# Editing a nanobody against an LprI-domain protein

The target was a lysozyme inhibitor LprI N-terminal domain-containing protein from Burkholderiales, possibly a single domain of it. Its site was largely helical, with nonpolar and aromatic side chains bordered by arginines.

Target sequence: MFRHLVIVTCAALLGHTAAAQSEAASAPPNPFFLEAADCAAAFEARVIERKAQPRSEARNQAILHDTELGFVYIGVAYRRGLRNPAADEMLKAAEKRWSQLSKRDQAKRLASCVTQAEQLMEDVSGLERFIVKNRASARVDRLLEKEAQATQAKP

Starting binder, a 123-residue nanobody: QVQLVESGGGLAKPGGSLRLSCVATGTIFSTDLLGWYRQAPGKDRELVAEIYGPDVTNYADSVKGRFTISRDDAKNAVYLQMSDLKSEDTAVYYCNIVRYDPDSKITLPDDYWGQGTRVTVSS

A model of the two together, with the target as the first chain:
Amino acid sequence: MFRHLVIVTCAALLGHTAAAQSEAASAPPNPFFLEAADCAAAFEARVIERKAQPRSEARNQAILHDTELGFVYIGVAYRRGLRNPAADEMLKAAEKRWSQLSKRDQAKRLASCVTQAEQLMEDVSGLERFIVKNRASARVDRLLEKEAQATQAKP
Amino acid sequence: QVQLVESGGGLAKPGGSLRLSCVATGTIFSTDLLGWYRQAPGKDRELVAEIYGPDVTNYADSVKGRFTISRDDAKNAVYLQMSDLKSEDTAVYYCNIVRYDPDSKITLPDDYWGQGTRVTVSS
């Protein structure tokens, strides 16, 4: 029951946005939001793995692509109503679920996530696709700047 | 603190026009996504129009060709020009800012909403 967590009052009386969003933390999570959290965790884990590879343009492009796929999931989840703090809680739980999977199950999840995220990327508006790509590019640029700074800081 | 104040709503006849304005205080626009949403009685809130950066726009199919979103960064404002109004355009219209994390983390954006302005289209 959500009464101890959530200020859910307004279905009959007031059009509060808070009432519309606050139930997610206490109810069984929306299946799509769980998928988005699990796939965001999977893509982030693969980005971390790729960052450990030797520097190359191919590595950078692979990181960019995984970042785009993570961002399209997060963008669609936002448009479907996912908000903080529920989103942060779901991502933390998804990171834990990811760490508990076997390597085989991690590979299966990544394959499914890629397929679904590529479909989402095709289905979103041109504006959403532009936002996703712009945000992903900015993140990769920041990552590369940090790598360059670490190289220059060596004695 | 960010505040959004909508204005320009009111009563219109079918085929008429209204111009909605939304002025932001406590912040300035940057690479934000700015938008107009609407909610008719008994219906879910729905996207009407949105603009990212200077000129990347998206419109709901029901308003394409009739409504135009624009922004004026010097006035810290976003506008919705509504033309050829129809009774199905009757709703409360909300201004929205979606602000992405400048650190480019995979996290949800922050959003900000105005209190809404009522548009009624009736003969």

Numbering runs sequentially along each chain rather than by an antibody scheme. Every structure and binding outcome here comes from computation, not experiment.

Initially, the binder's CDR1 and CDR2 met target L127, F130 and I131, while CDR3 stretched from target Y78 and R83 to R135, R139 and R142. Each step edited the baseline, the best design up to that point.

## Step 1: L33F/P109H

L33F/P109H was predicted to destabilize the complex severely. L33 in CDR1 had rested on target L127 and I131, and P109 in CDR3 on target Y78. The variant could not be placed reliably. Either larger ring may have crowded its site, and the starting design remained the baseline.

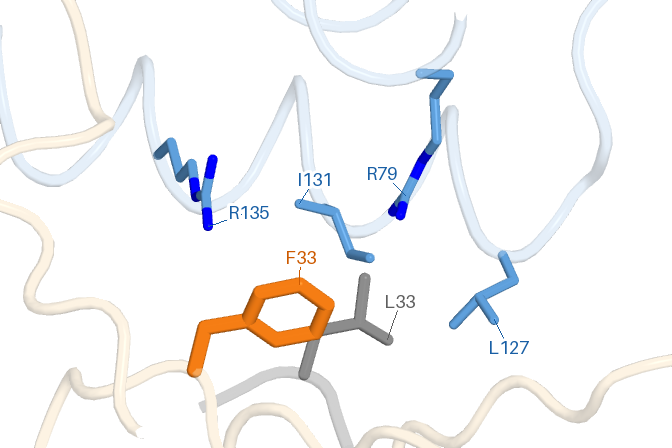
L33F near target L127 and I131, with the old side chain gray, the new one orange and target residues blue. Dashes in these pictures mark polar contacts in a single prediction; some don't hold up in repeat predictions, and the text doesn't count them.

## Step 2: T57L

Carrying T57L in CDR2, the binder was probably weaker than the baseline. Both threonine and leucine only grazed target L127. CDR3 even picked up contacts with target A40 and R139, so the contacts did not explain the decline.

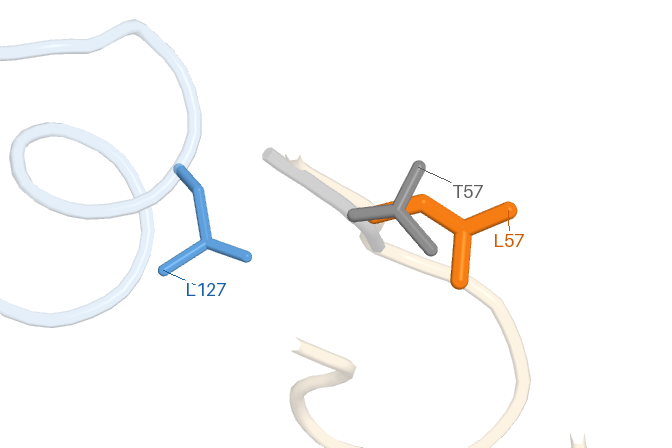
T57L beside target L127.

## Step 3: I106R

The I106R variant bound about as tightly as the baseline in the prediction and was not kept. This CDR3 isoleucine had lain against target F71, I74 and R139. In a shifted pose, arginine instead met target N84 and formed a salt bridge with D88, while binder T107 took up I74. The new contacts may have offset the lost ones.

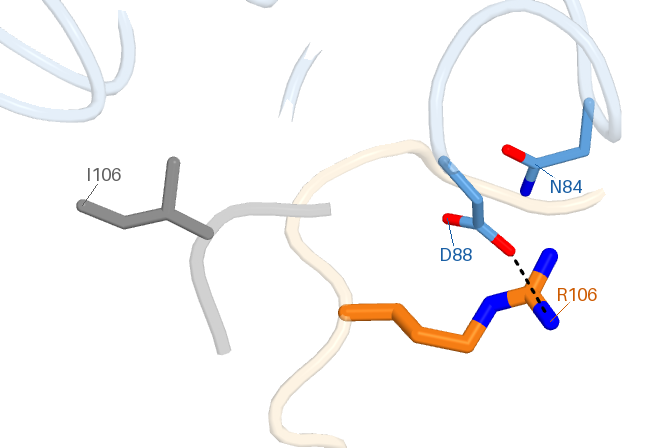
I106R with target N84 and D88, the old binder overlaid on the new pose.

## Step 4: Y52L/D111Y

The Y52L/D111Y variant lost much of its predicted affinity. Y52 in CDR2 had covered target L127, F130 and I131 and hydrogen-bonded to N134. D111 in CDR3 had hydrogen-bonded to target Y78 and paired with R83. No dependable pose emerged, and with a hydroxyl and a charge removed together, neither edit could be singled out.

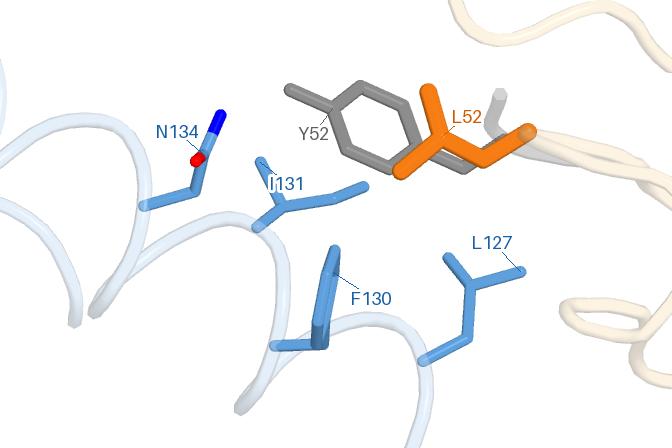
Y52L overlaid on the earlier pose, with target L127, F130, I131 and N134.

## Step 5: Y100F/P102E

Y100F/P102E, both in CDR3, stabilized the modelled complex and became the baseline. F100 kept tyrosine's packing against target I131 and R135 without the hydroxyl. P102 had only brushed target R142, whereas E102 made a backbone hydrogen bond to it. The pose shifted, and binder S104 gained a backbone bond to target R139. An acid plausibly suited this arginine-rich edge, though the edits' contributions were not separated.

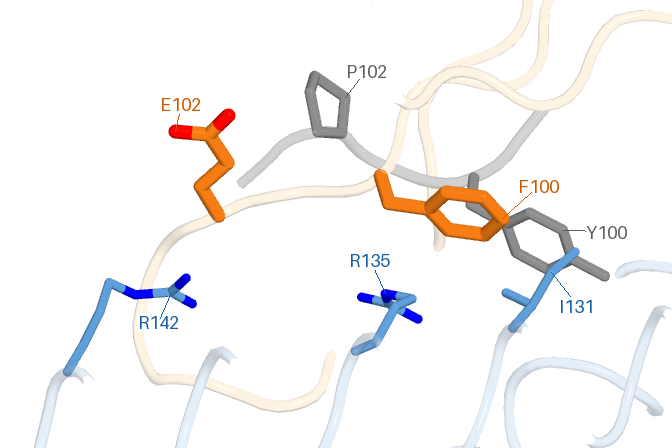
Y100F/P102E with target I131, R135 and R142.

## Step 6: V98T

With V98T in CDR3, the binder was probably no different in strength, and valine stayed. Threonine has nearly the same branched shape and leaned on target Y78 just as valine had.

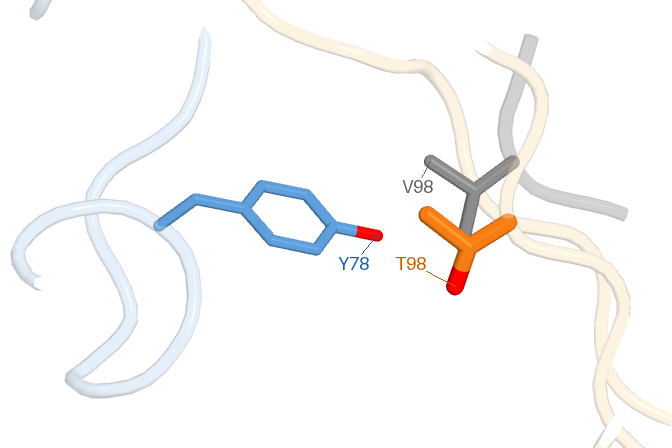
V98T against target Y78.

## Step 7: T31S/I106Y

The T31S/I106Y variant was predicted to bind more tightly and replaced the baseline. Position 31 in CDR1 had no consistent target contact either way. Y106 retained isoleucine's current contacts with target G70, F71 and I74 and extended to A40 and E44. The ring's broader coverage was the likelier cause, although it was never tested alone.

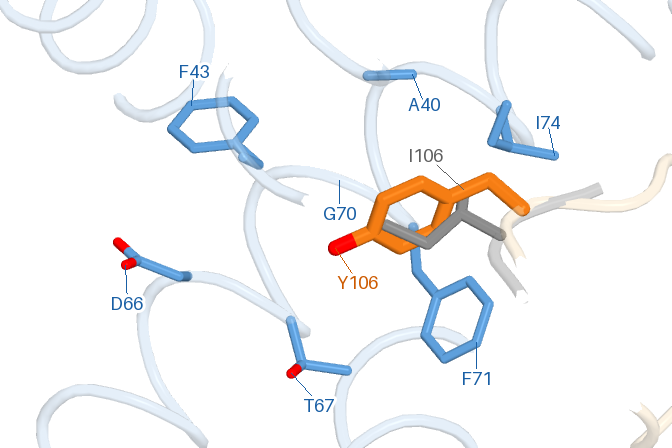
I106Y among target A40, G70, F71 and I74.

## Step 8: E50L/L108W

The E50L/L108W variant lost computed affinity heavily. E50 in CDR2 had formed a salt bridge with target R79 and lain against L127; leucine lost the bridge and scarcely reached L127. In CDR3, W108 kept most of leucine's contacts around target Y78, exchanging R83 for A77 and L91. The pose moved, and binder L33 and Y52 left target L127. New contacts from binder Y106 evidently did not compensate.

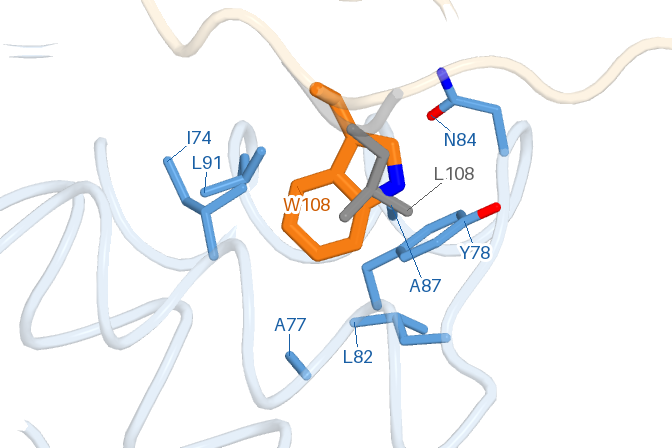
L108W among target I74, A77, Y78, L82, A87 and L91.

## Step 9: E102D

E102D left the complex's predicted stability essentially unchanged and was not adopted. By now, E102 formed salt bridges with target R135 and R142. The shorter aspartate kept only the backbone hydrogen bond to R142, suggesting that those bridges added little.

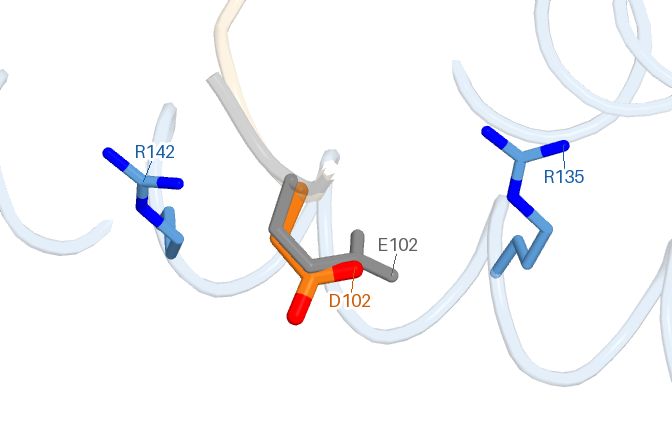
E102D with target R135 and R142.

## Step 10: V56W

Bearing V56W in CDR2, the binder was expected to be weaker. Tryptophan touched the same target residues as valine, L127 and F130, but binder L33 lost its contact with L127. The bulky indole may have disturbed the fit without finding new partners.

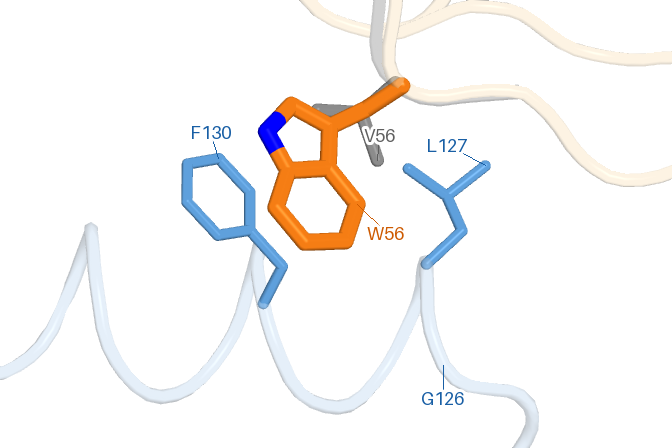
V56W against target L127 and F130, the old binder overlaid on the new pose.

## Step 11: E50V/L108I

The E50V/L108I variant bound far less tightly in the model. V50 lost the bridge to target R79 and hardly met L127. I108 gained target A77 but gave up I74 and R83. As the pose shifted, binder L33, Y52 and V56 all came off target L127. Either β-branched replacement could have contributed.

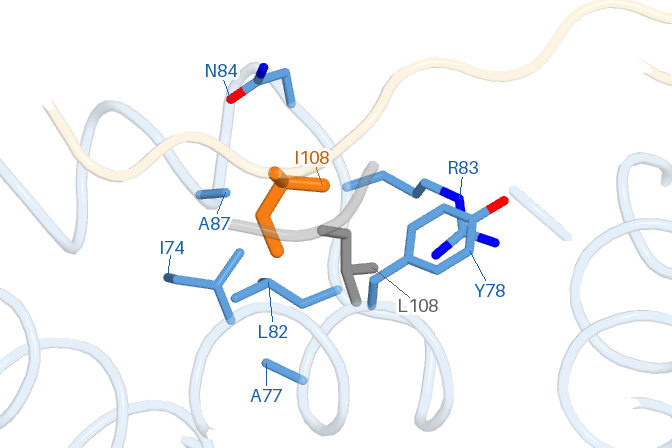
L108I near target A77, Y78, L82 and A87, the old binder overlaid on the new pose.

## Step 12: Y52R

The Y52R variant suffered a large loss of predicted affinity, and no credible pose was found. This single edit isolated the tyrosine's importance. Like leucine earlier, arginine presumably could not replace a ring that both covered target L127, F130 and I131 and offered N134 a hydroxyl.

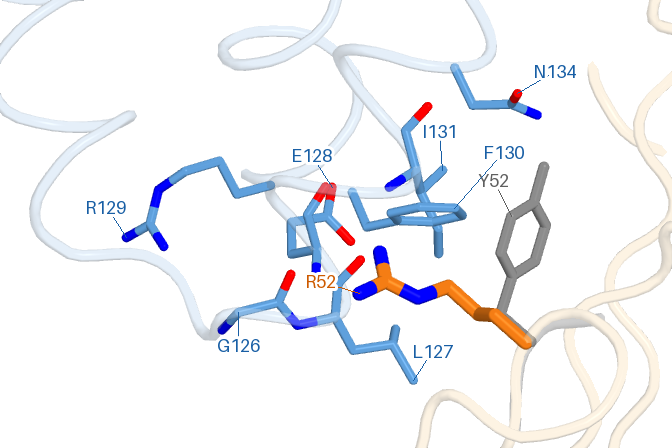
Y52R overlaid on the earlier pose, with target L127, F130, I131 and N134.

## Step 13: E50D/S104M

E50D/S104M sharply destabilized the computed complex. D50 kept the charge but, probably being too short, lost the bridge to target R79 and most contact with L127. In CDR3, M104 packed against target R139 and made a backbone bond to it, where serine had made only glancing contact. However, neighboring binder K105 lost its contacts with target E44, E95 and R139, so either edit could have been costly.

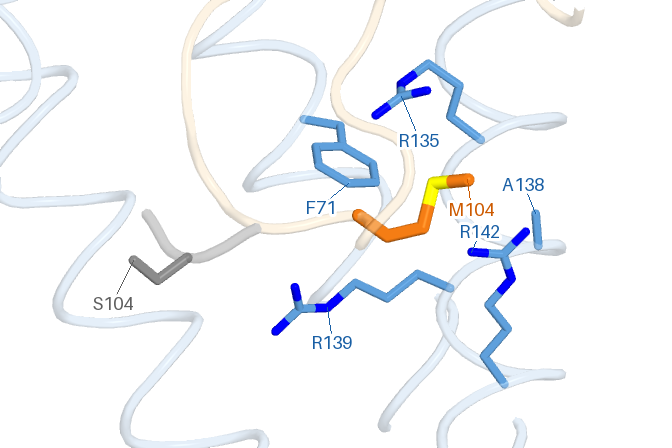
S104M near target R135, R139 and R142, the old binder overlaid on the new pose.

## Step 14: E50Q/D103Q

Carrying E50Q/D103Q, the binder was probably as strong as the baseline, which stayed. Q50 lost the bridge to target R79 but still lay against L127. In CDR3, D103 no longer had a steady partner, and Q103 just skimmed target R139.

The pose shifted, and binder L33 and Y52 left target L127, so that loss was not always costly. Binder Y106 gained target A41 and L91. Length and polarity at position 50 may have mattered more than charge, though every edit there had a companion.

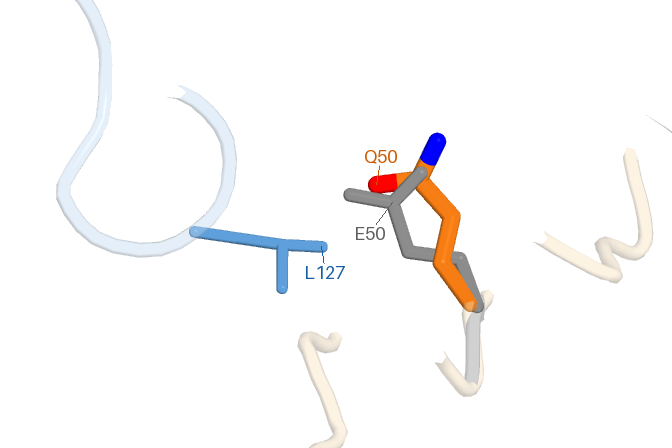
E50Q beside target L127, the old binder overlaid on the new pose.

## Step 15: S104Q/P109V

The S104Q/P109V variant was predicted to bind less tightly. Q104 made a backbone hydrogen bond to target R139, which serine had only skirted. But V109 lost proline's contact with target Y78, and binder L108 lost target L82 and R83. Proline's rigidity may have held this part of CDR3 in place, although its edit was not isolated.

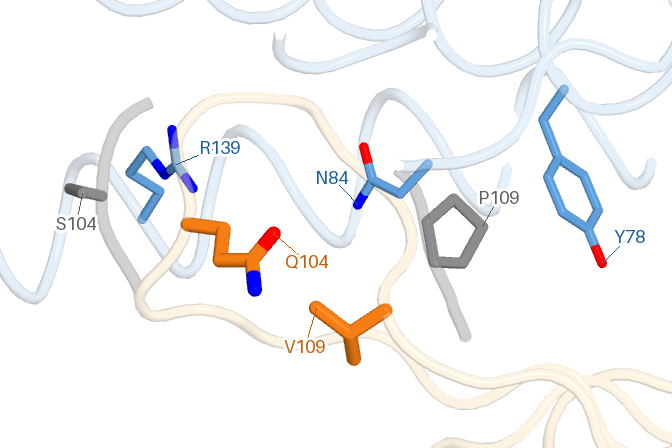
S104Q/P109V with target Y78, N84 and R139.

## Step 16: T107G

The T107G variant gained predicted affinity and became the baseline. This CDR3 threonine had sat loosely near target I74, N84 and R135; glycine made a backbone hydrogen bond to R135. Binder E102 added contacts with target R135 and R139. Binder Y106 traded target G70 and F71 for A41, and binder L108 lost target L82. Removing the side chain probably let the loop settle against the arginines.

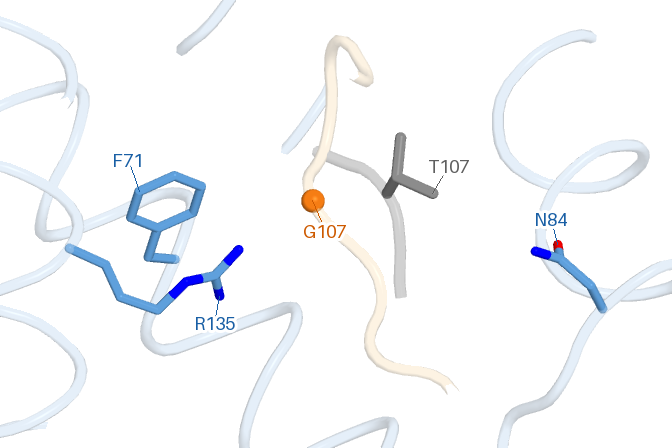
T107G near target F71, N84 and R135.

## Step 17: D111N

D111N left the modelled complex about as stable and was not kept. Asparagine preserved the packing and hydrogen bond with target Y78 while losing the salt bridge to R83. The charge therefore seemed dispensable.

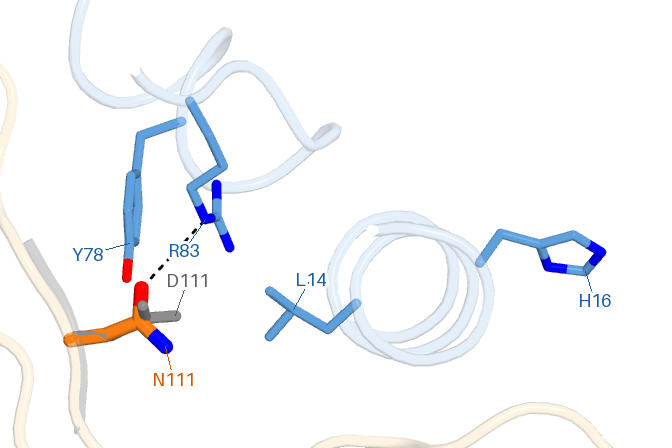
D111N with target Y78 and R83.

## The final design

The best design came from step 16 and carried T31S/Y100F/P102E/I106Y/T107G. Its interface was confidently modelled, and it was predicted to bind far better than the start.

Final sequence: QVQLVESGGGLAKPGGSLRLSCVATGTIFSSDLLGWYRQAPGKDRELVAEIYGPDVTNYADSVKGRFTISRDDAKNAVYLQMSDLKSEDTAVYYCNIVRFDEDSKYGLPDDYWGQGTRVTVSS

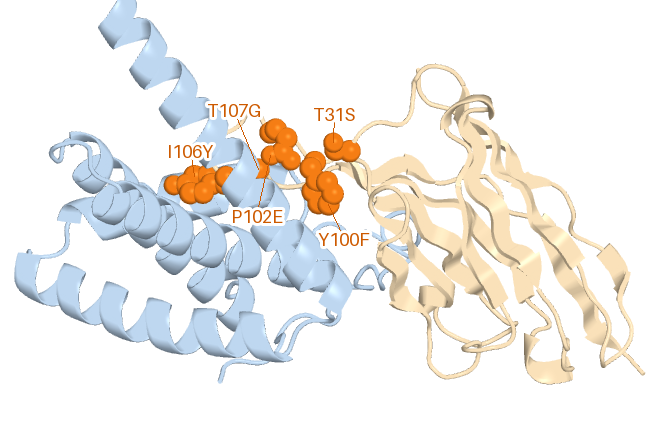
The final complex, with the target pale blue, the binder pale orange and side chains that differ from the start as orange spheres.

## What this target wants

At target L127, F130 and I131, the predictions favored binder Y52, flanked by modest aliphatic residues at 33 and 56 and a long polar side chain at 50. Around target Y78, they favored keeping binder L108 and P109, with a small branched residue at 98 and a hydrogen-bonding one at 111.

The favored CDR3 also placed F100 against target I131 and R135, and Y106 across target A40, A41, E44, I74 and L91, with a hydrogen bond to E95. Binder K105 paired with that same glutamate. An acid at 102 and glycine at 107 offered backbone hydrogen bonds to the target's arginines, while individual salt bridges often appeared expendable.

The predictions argued against replacing binder Y52, adding bulk at 56 or putting leucine at 57. Less certainly, because those edits came in pairs, they disfavored short or nonpolar residues at 50 and changes to L33, S104, L108 or P109.